The target is the S4 RNA-binding domain of tyrosine--tRNA ligase from Desulfosudis oleivorans.

Target sequence: IPAFVLFHTVGLADSKGQARRLIQQGGGYVNDRRIESDEYRVSAEDLDDAKIVLRAGKKRYHTIVVRKG

Starting minibinder sequence: KMNELRRAVKIFSKKDQREIIRLMERLIRAVRKVMGDDEALINLIIILVLVAVERGDPELTLETIKDLIEFLEAKQ

Predicted complex (target, then binder):
């Protein structure tokens, strides 16, 4: 799953273009790891304790919880 | 997971509910064709779509599903 789709869908970016720019500028994080490319693909390997934390900048974040393995 | 999605979309119009479910089933089939039978990825996709539904935005939900379908079909 492309990271920019995730940021847009969860509401951390108002558009796909804004999500791409957010990531390209170094403001997008997955599980506190900065994403260096808007083409980064989030996968099942990114799950940490069955969840993925998306963060935009300093204070905006959204946690995706996957309950079924 | 699809049963949870079917319940969650009840807040939308019946037309939107049908479109979301139809496209979601198409998306899951596309994932299996391109990425194989990766249940963890499929569950993650369903959860992402559920997040869009919880935001109460059927257009965002449809857009998310369509974007994922287009991405998978372009990665051939």
């Amino acid at each position: 799953i492309p990271a920019f789709v995730l940021f847009h869908t969860v509401g951390l970016a108002d558009s796909k273009g804004q999500a791409r720019r957010l990531i390209q500028q170094g403001g997008g994080y997955v599980n506190d790891r900065r994403i260096e490319s808007d083409e980064y693909r989030v996968s099942a390997e990114d799950l940490d304790d069955a969840k993925i934390v998306l963060r935009a900048g300093k204070k905006r974040y959204h946690t995706i919880v996957v309950r079924k393995g | 997971k699809m049963n949870e999605l079917r319940r969650a979309v009840k807040i939308f119009s019946k037309k939107d509910q049908r479109e979301i479910i139809r496209l979601m089933e198409r998306l899951i089939r596309a994932v299996r064709k391109v990425m194989g039978d990766d249940e963890a990825l499929i569950n993650l996709i369903i959860i992402l779509v559920l997040v869009a539904v919880e935001r109460g935005d059927p257009e965002l939900t449809l857009e998310t599903i369509k974007d994922l379908i287009e991405f998978l079909e372009a990665k051939q």

All structures and outcomes here are computed from models of the binding interface, not measured.

## Mutant 1: position 75

The first replacement is aspartate in place of the binder's Lys75, which lies against the target's Arg41, positive charge beside positive charge. Once aspartate is in the sequence, predicted affinity is about unchanged. Asp75 forms a salt bridge with Arg41, but the cost of stripping water from both charges may offset the attraction. The starting design remains the current lead.

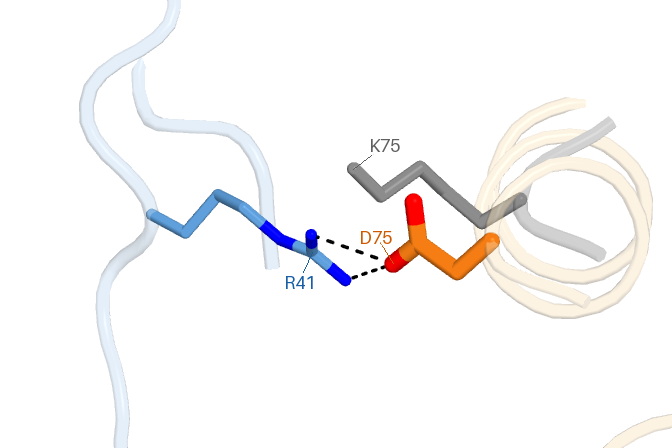
Aspartate in place of Lys75 near target Arg41, with the old side chain gray, the new one orange and target residues blue. These views use one predicted model apiece and draw its polar contacts as dashes; only those that persist from model to model count as bonds in the text.

## Mutant 2: positions 67 and 71

Proline goes in place of Asp67, which forms a salt bridge with target Lys16, and tyrosine in place of Phe71, which rests on target Pro2 and Arg41. The pair, when placed in the current lead, shifts predicted binding unfavorably. The binder cannot be positioned reliably, so there are no new contacts to interpret. Proline plausibly disrupts helix 4 as well as removing a charge, though neither replacement is tested alone.

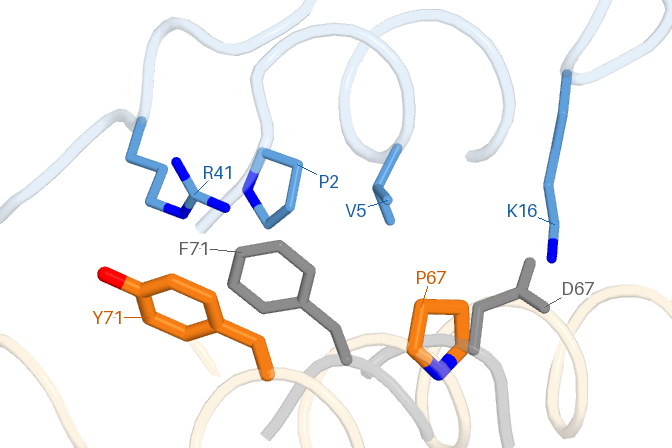
Proline in place of Asp67 and tyrosine in place of Phe71, with target Pro2, Val5, Lys16 and Arg41.

## Mutant 3: positions 48 and 71

Tyrosine in place of Phe71 now accompanies glutamine in place of Leu48, which sits against target Leu6 and Thr9. Modelled binding with these replacements worsens. Again the binder's placement is uncertain. A polar amide may suit leucine's hydrophobic site poorly, but the tyrosine shared with mutant 2 could also be responsible.

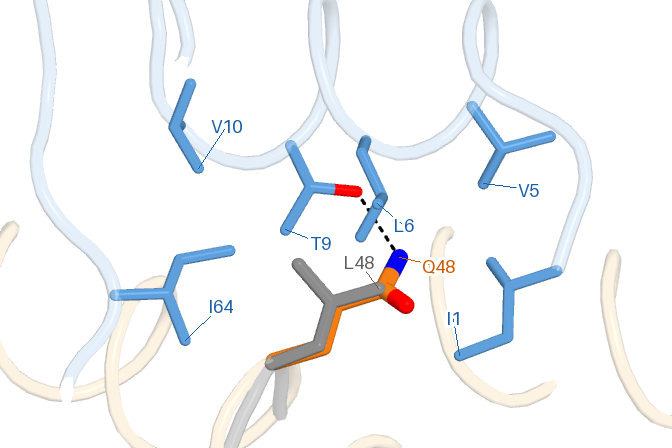
Glutamine in place of Leu48, with target residues including Leu6 and Thr9.

## Mutant 4: positions 40 and 71

This mutant has glycine in place of Ala40, which grazes target Ala44, and histidine in place of Phe71, the neighbor of target Pro2 and Arg41. Under these replacements, the interface is expected to become neither stronger nor weaker. Gly40 still grazes Ala44, while His71 keeps Pro2 and loses Arg41. Phenylalanine therefore seems dispensable here.

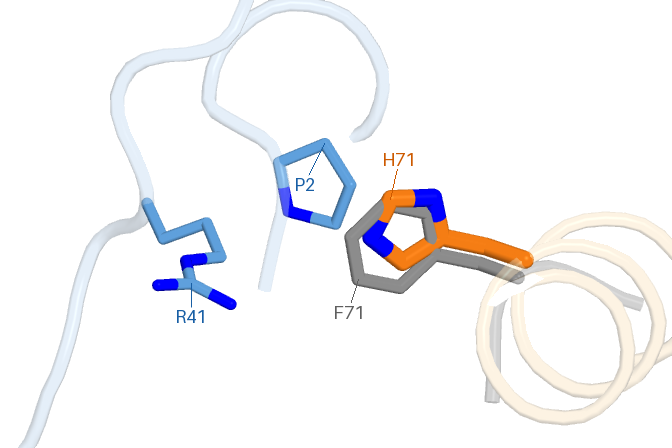
Histidine in place of Phe71, with target Pro2 and Arg41.

## Mutant 5: positions 1 and 50

Serine goes in place of Lys1, which brushes target Arg67, and isoleucine in place of Leu50, which has no lasting target contact. Should both be made, recognition of the target is predicted to continue much as before. Ser1 only skims target Gly69 and Ile50 finds no partner, so the interface probably feels little of either.

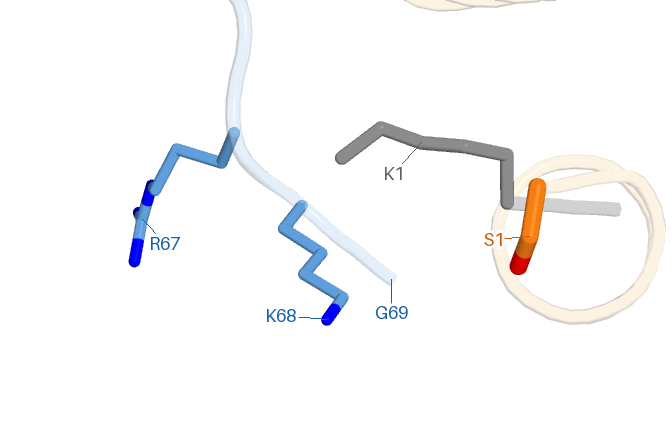
Serine in place of Lys1, with target Arg67, Lys68 and Gly69.

## Mutant 6: position 40

Next comes proline in place of Ala40, at the fringe of the interface by target Ala44. By prediction, this makes the design bind the target no differently. Pro40 keeps the same faint contact. It sits near the start of helix 3, where proline's lack of a backbone amide hydrogen likely costs little.

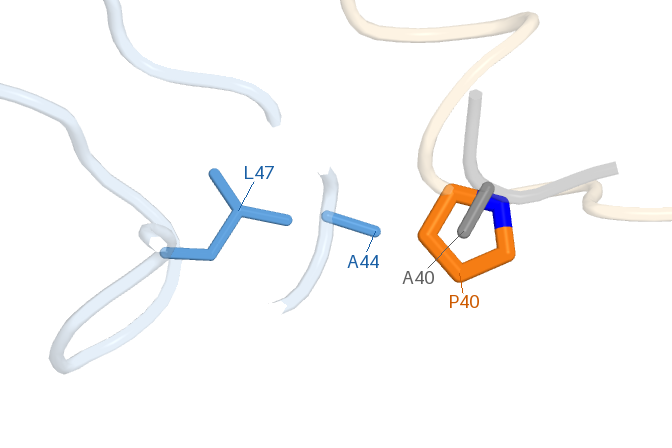
Proline in place of Ala40, with target Ala44 and Leu47.

## Mutant 7: position 47

Serine goes in place of the binder's Ile47, which leans from helix 3 onto target Ile64 and Val66. Once serine is in the sequence, predicted affinity is higher, and this mutant becomes the current lead. Ser47 only lightly touches the target from Ile64 to Arg67, while binder Leu44 now reaches Val66. A smaller side chain may let the helix settle more comfortably against this stretch.

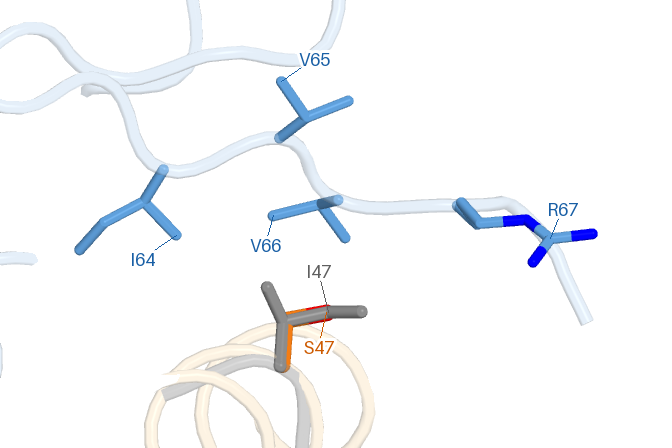
Serine in place of Ile47, with target Ile64, Val65, Val66 and Arg67.

## Mutant 8: positions 41 and 60

Here isoleucine stands in place of Leu41, which touches target Ile1, and glutamine in place of Leu60, which covers target His8 and Thr9. Placed in the current lead, they shift computed binding unfavorably. Ile41 meets target Ser43 and Ala44 instead of Ile1, and Gln60 hardly reaches the old partners. Binder Glu63 also loses its salt bridge to target Lys16, and binder Leu68 loses Ile1. Either replacement could be loosening the fit.

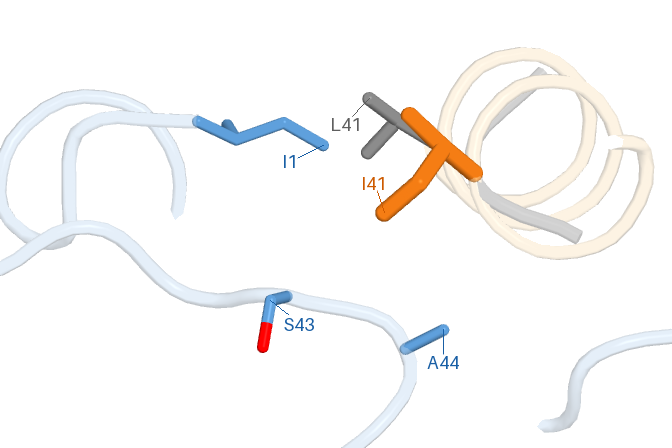
Isoleucine in place of Leu41, with target Ile1, Ser43 and Ala44.

## Mutant 9: position 48

The sole replacement is phenylalanine in place of Leu48, the partner of target Leu6 and Thr9. Predicted binding with phenylalanine worsens. The ring keeps both contacts and adds target Val5, but binder Leu60 and Glu63 lose their packing against target His8 and Lys16, respectively. The extra bulk may nudge helix 4 out of position.

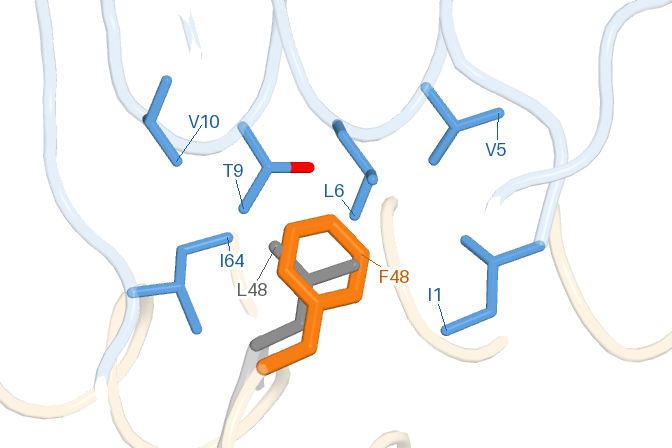
Phenylalanine in place of Leu48, with target residues including Val5, Leu6 and Thr9.

## Mutant 10: positions 1 and 75

Serine in place of Lys1, near target Arg67, joins glutamine in place of Lys75, near target Arg41. Under these replacements, the modelled interface becomes stronger, and both enter the current lead. Ser1 meets target Gly69 and hydrogen-bonds to its backbone, while Gln75 trades charge repulsion for a hydrogen bond to Arg41. Either may contribute, although serine made no evident difference in mutant 5, nor did removing the repulsion in mutant 1.

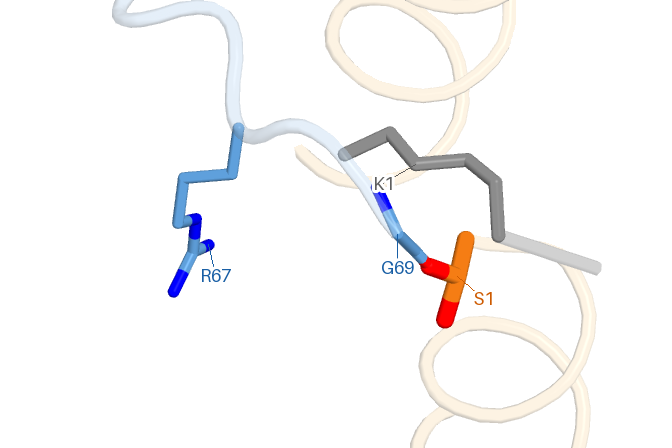
Serine in place of Lys1, with target Arg67 and Gly69.

## Mutant 11: position 66

Arginine goes in place of Lys66, a helix 4 residue with no consistent target partner. Should this replacement be made, recognition is expected to continue essentially unaltered. Arg66 also stays clear of the target and keeps the same charge, which probably explains the indifference.

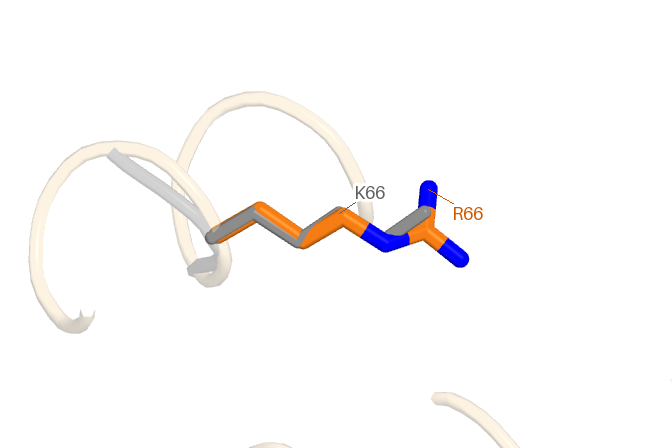
Arginine in place of Lys66, with no target residue near enough to draw.

## Mutant 12: positions 11 and 43

This mutant has lysine in place of Ile11, off the interface in helix 1, and methionine in place of Asn43, which skirts target Val66, Arg67 and Lys68. In the model, the pair makes the design bind about as before. Lys11 gains no partner, and Met43 settles on Val66, a contact apparently too peripheral to matter.

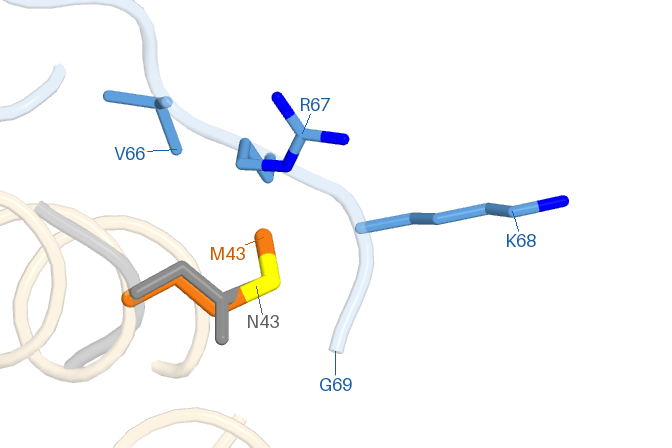
Methionine in place of Asn43, with target Val66 through Gly69.

## Mutant 13: positions 25 and 71

Aspartate goes both in place of Glu25, which does not engage the target, and in place of Phe71, which lies on target Pro2 and Arg41. Once both are in the sequence, computed affinity is higher, making this the current lead. Asp71 keeps Pro2 and forms a salt bridge with Arg41, while Asp25 stays off the interface. The charge pairing is the likelier cause, though it is not tested alone.

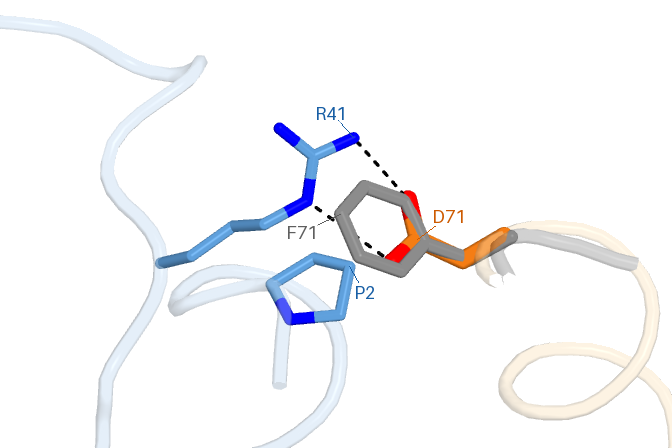
Aspartate in place of Phe71, with target Pro2 and Arg41.

## Mutant 14: positions 40 and 60

Tryptophan stands in place of Ala40, just within reach of target Ala44 and Leu47, and asparagine in place of Leu60, which rests on target Thr9. Binding with this pair is predicted to worsen. Trp40 spreads over target Ser43, Ala44 and Leu47. Asn60 hydrogen-bonds to the backbone of Thr9, while binder Arg55 moves its bond from there to the backbone of target Val10. As in mutant 8, losing leucine's nonpolar cover may hurt, but both mutants carry a second replacement.

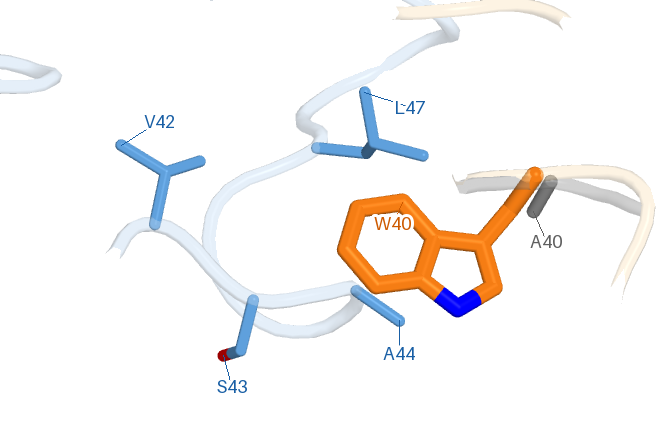
Tryptophan in place of Ala40, with target Val42, Ser43, Ala44 and Leu47.

## Mutant 15: position 75

Tryptophan goes in place of Gln75, which in the current lead only brushes target Arg41. Under this replacement, the predicted interface becomes weaker. Trp75 lies against Arg41 and no other contact is lost, so the contacts do not explain the decline.

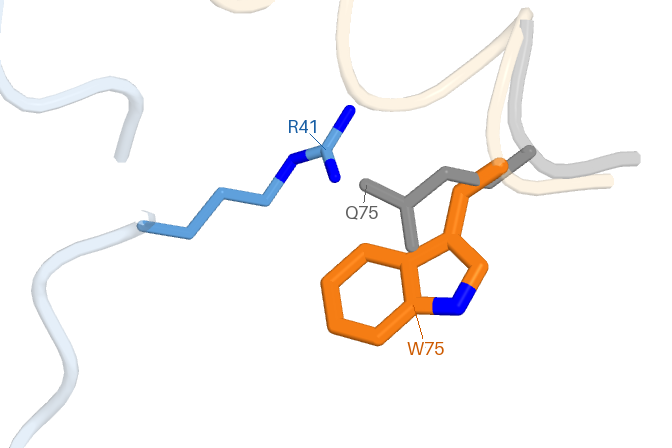
Tryptophan in place of Gln75, with target Arg41.

## Mutant 16: position 72

Here tyrosine stands in place of Leu72, a helix 4 residue without a stable target contact. Should this replacement be made, predicted recognition improves greatly, and the mutant becomes the current lead. Tyr72 hydrogen-bonds to the backbone of target Ile1, and binder Leu68 shifts from Ile1 to target Val5. The long, rigid side chain probably delivers its hydroxyl to a backbone group that leucine cannot satisfy.

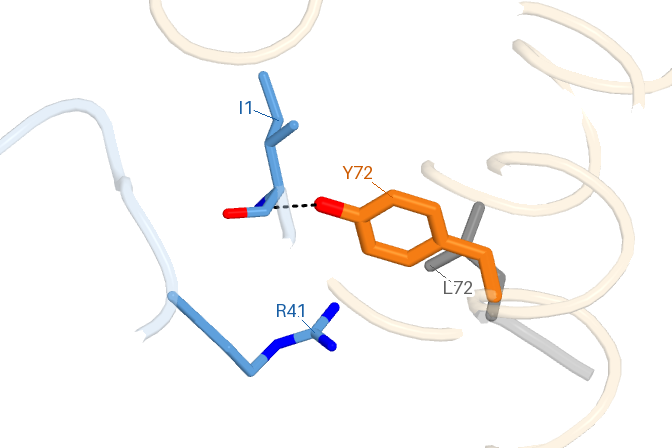
Tyrosine in place of Leu72, with target Ile1 and Arg41.

## Mutant 17: positions 43 and 68

Methionine in place of Asn43, which grazes target Val66 and Arg67, accompanies phenylalanine in place of Leu68, which touches target Val5. By prediction, they make the design bind far worse. Met43 merely skims Val66. Phe68 presses on target Ile1, Val5 and Leu6, and despite some gains elsewhere, binder Leu41 and Leu44 lose Ile1 and binder Leu48 loses target Thr9. Since methionine is tolerated in mutant 12, crowding by the ring is the likelier cause.

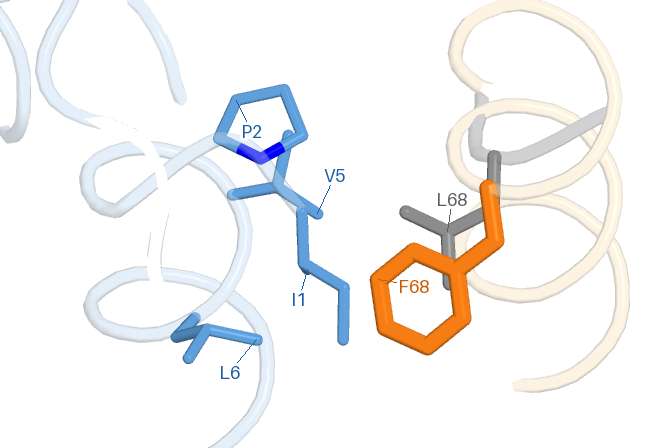
Phenylalanine in place of Leu68, with target Ile1, Pro2, Val5 and Leu6.

## Mutant 18: positions 43 and 51

Methionine in place of Asn43 now comes with phenylalanine in place of Val51, which sits on target Val10. Placed in the current lead, the pair shifts predicted binding very unfavorably. Met43 remains marginal, Phe51 adds target His62, and binder Ser47 bonds to the backbone of target Arg67. However, binder Arg55 loses its hold on target Thr9 and Val10, and binder Leu60 loses Thr9. The ring may be wedging this part of the interface open.

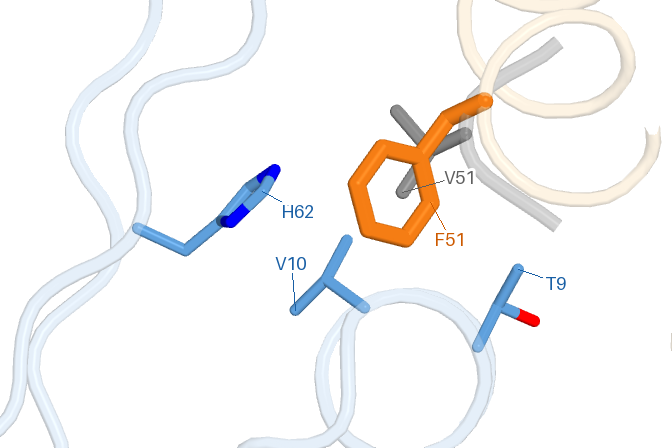
Phenylalanine in place of Val51, with target Thr9, Val10 and His62.

## What the predictions favor

The best design is mutant 16, predicted to bind far better than the start. It carries Ser1, Asp25, Ser47, Asp71, Tyr72 and Gln75.

Final sequence: SMNELRRAVKIFSKKDQREIIRLMDRLIRAVRKVMGDDEALINLIISLVLVAVERGDPELTLETIKDLIEDYEAQQ

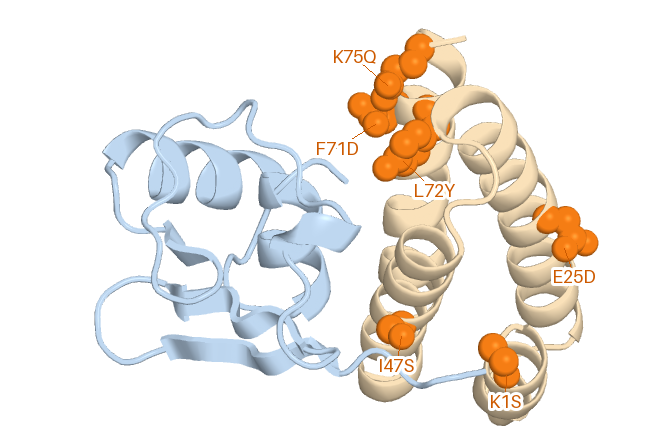
The final complex, with the target pale blue, the binder pale orange and side chains that differ from the start as orange spheres.

The predictions favor a face of moderately sized aliphatic side chains on binder helices 3 and 4. Leu41, Leu44 and Ile45 gather around target Ile1, while the binder's Leu48, Val51, Leu60 and Leu68 cover the target helix bearing Val5, Leu6, Thr9 and Val10. At binder position 47, beside target Val66, small serine is preferred to isoleucine.

Around this face, the models favor matched polar partners, most clearly Tyr72 for the backbone of target Ile1. Binder Arg55 and Thr64 hydrogen-bond to target Thr9, acids at binder positions 63 and 67 pair with target Lys16, and an acid at 71 pairs with target Arg41. Serine at binder position 1 and glutamine at 75 are together preferred to lysines.

The predictions argue against large aromatic rings at binder positions 48 and 75, and probably at 51 and 68, even when they add contacts. Less certainly, because each comes with another replacement, they disfavor polar residues at 48 or 60 and proline at 67.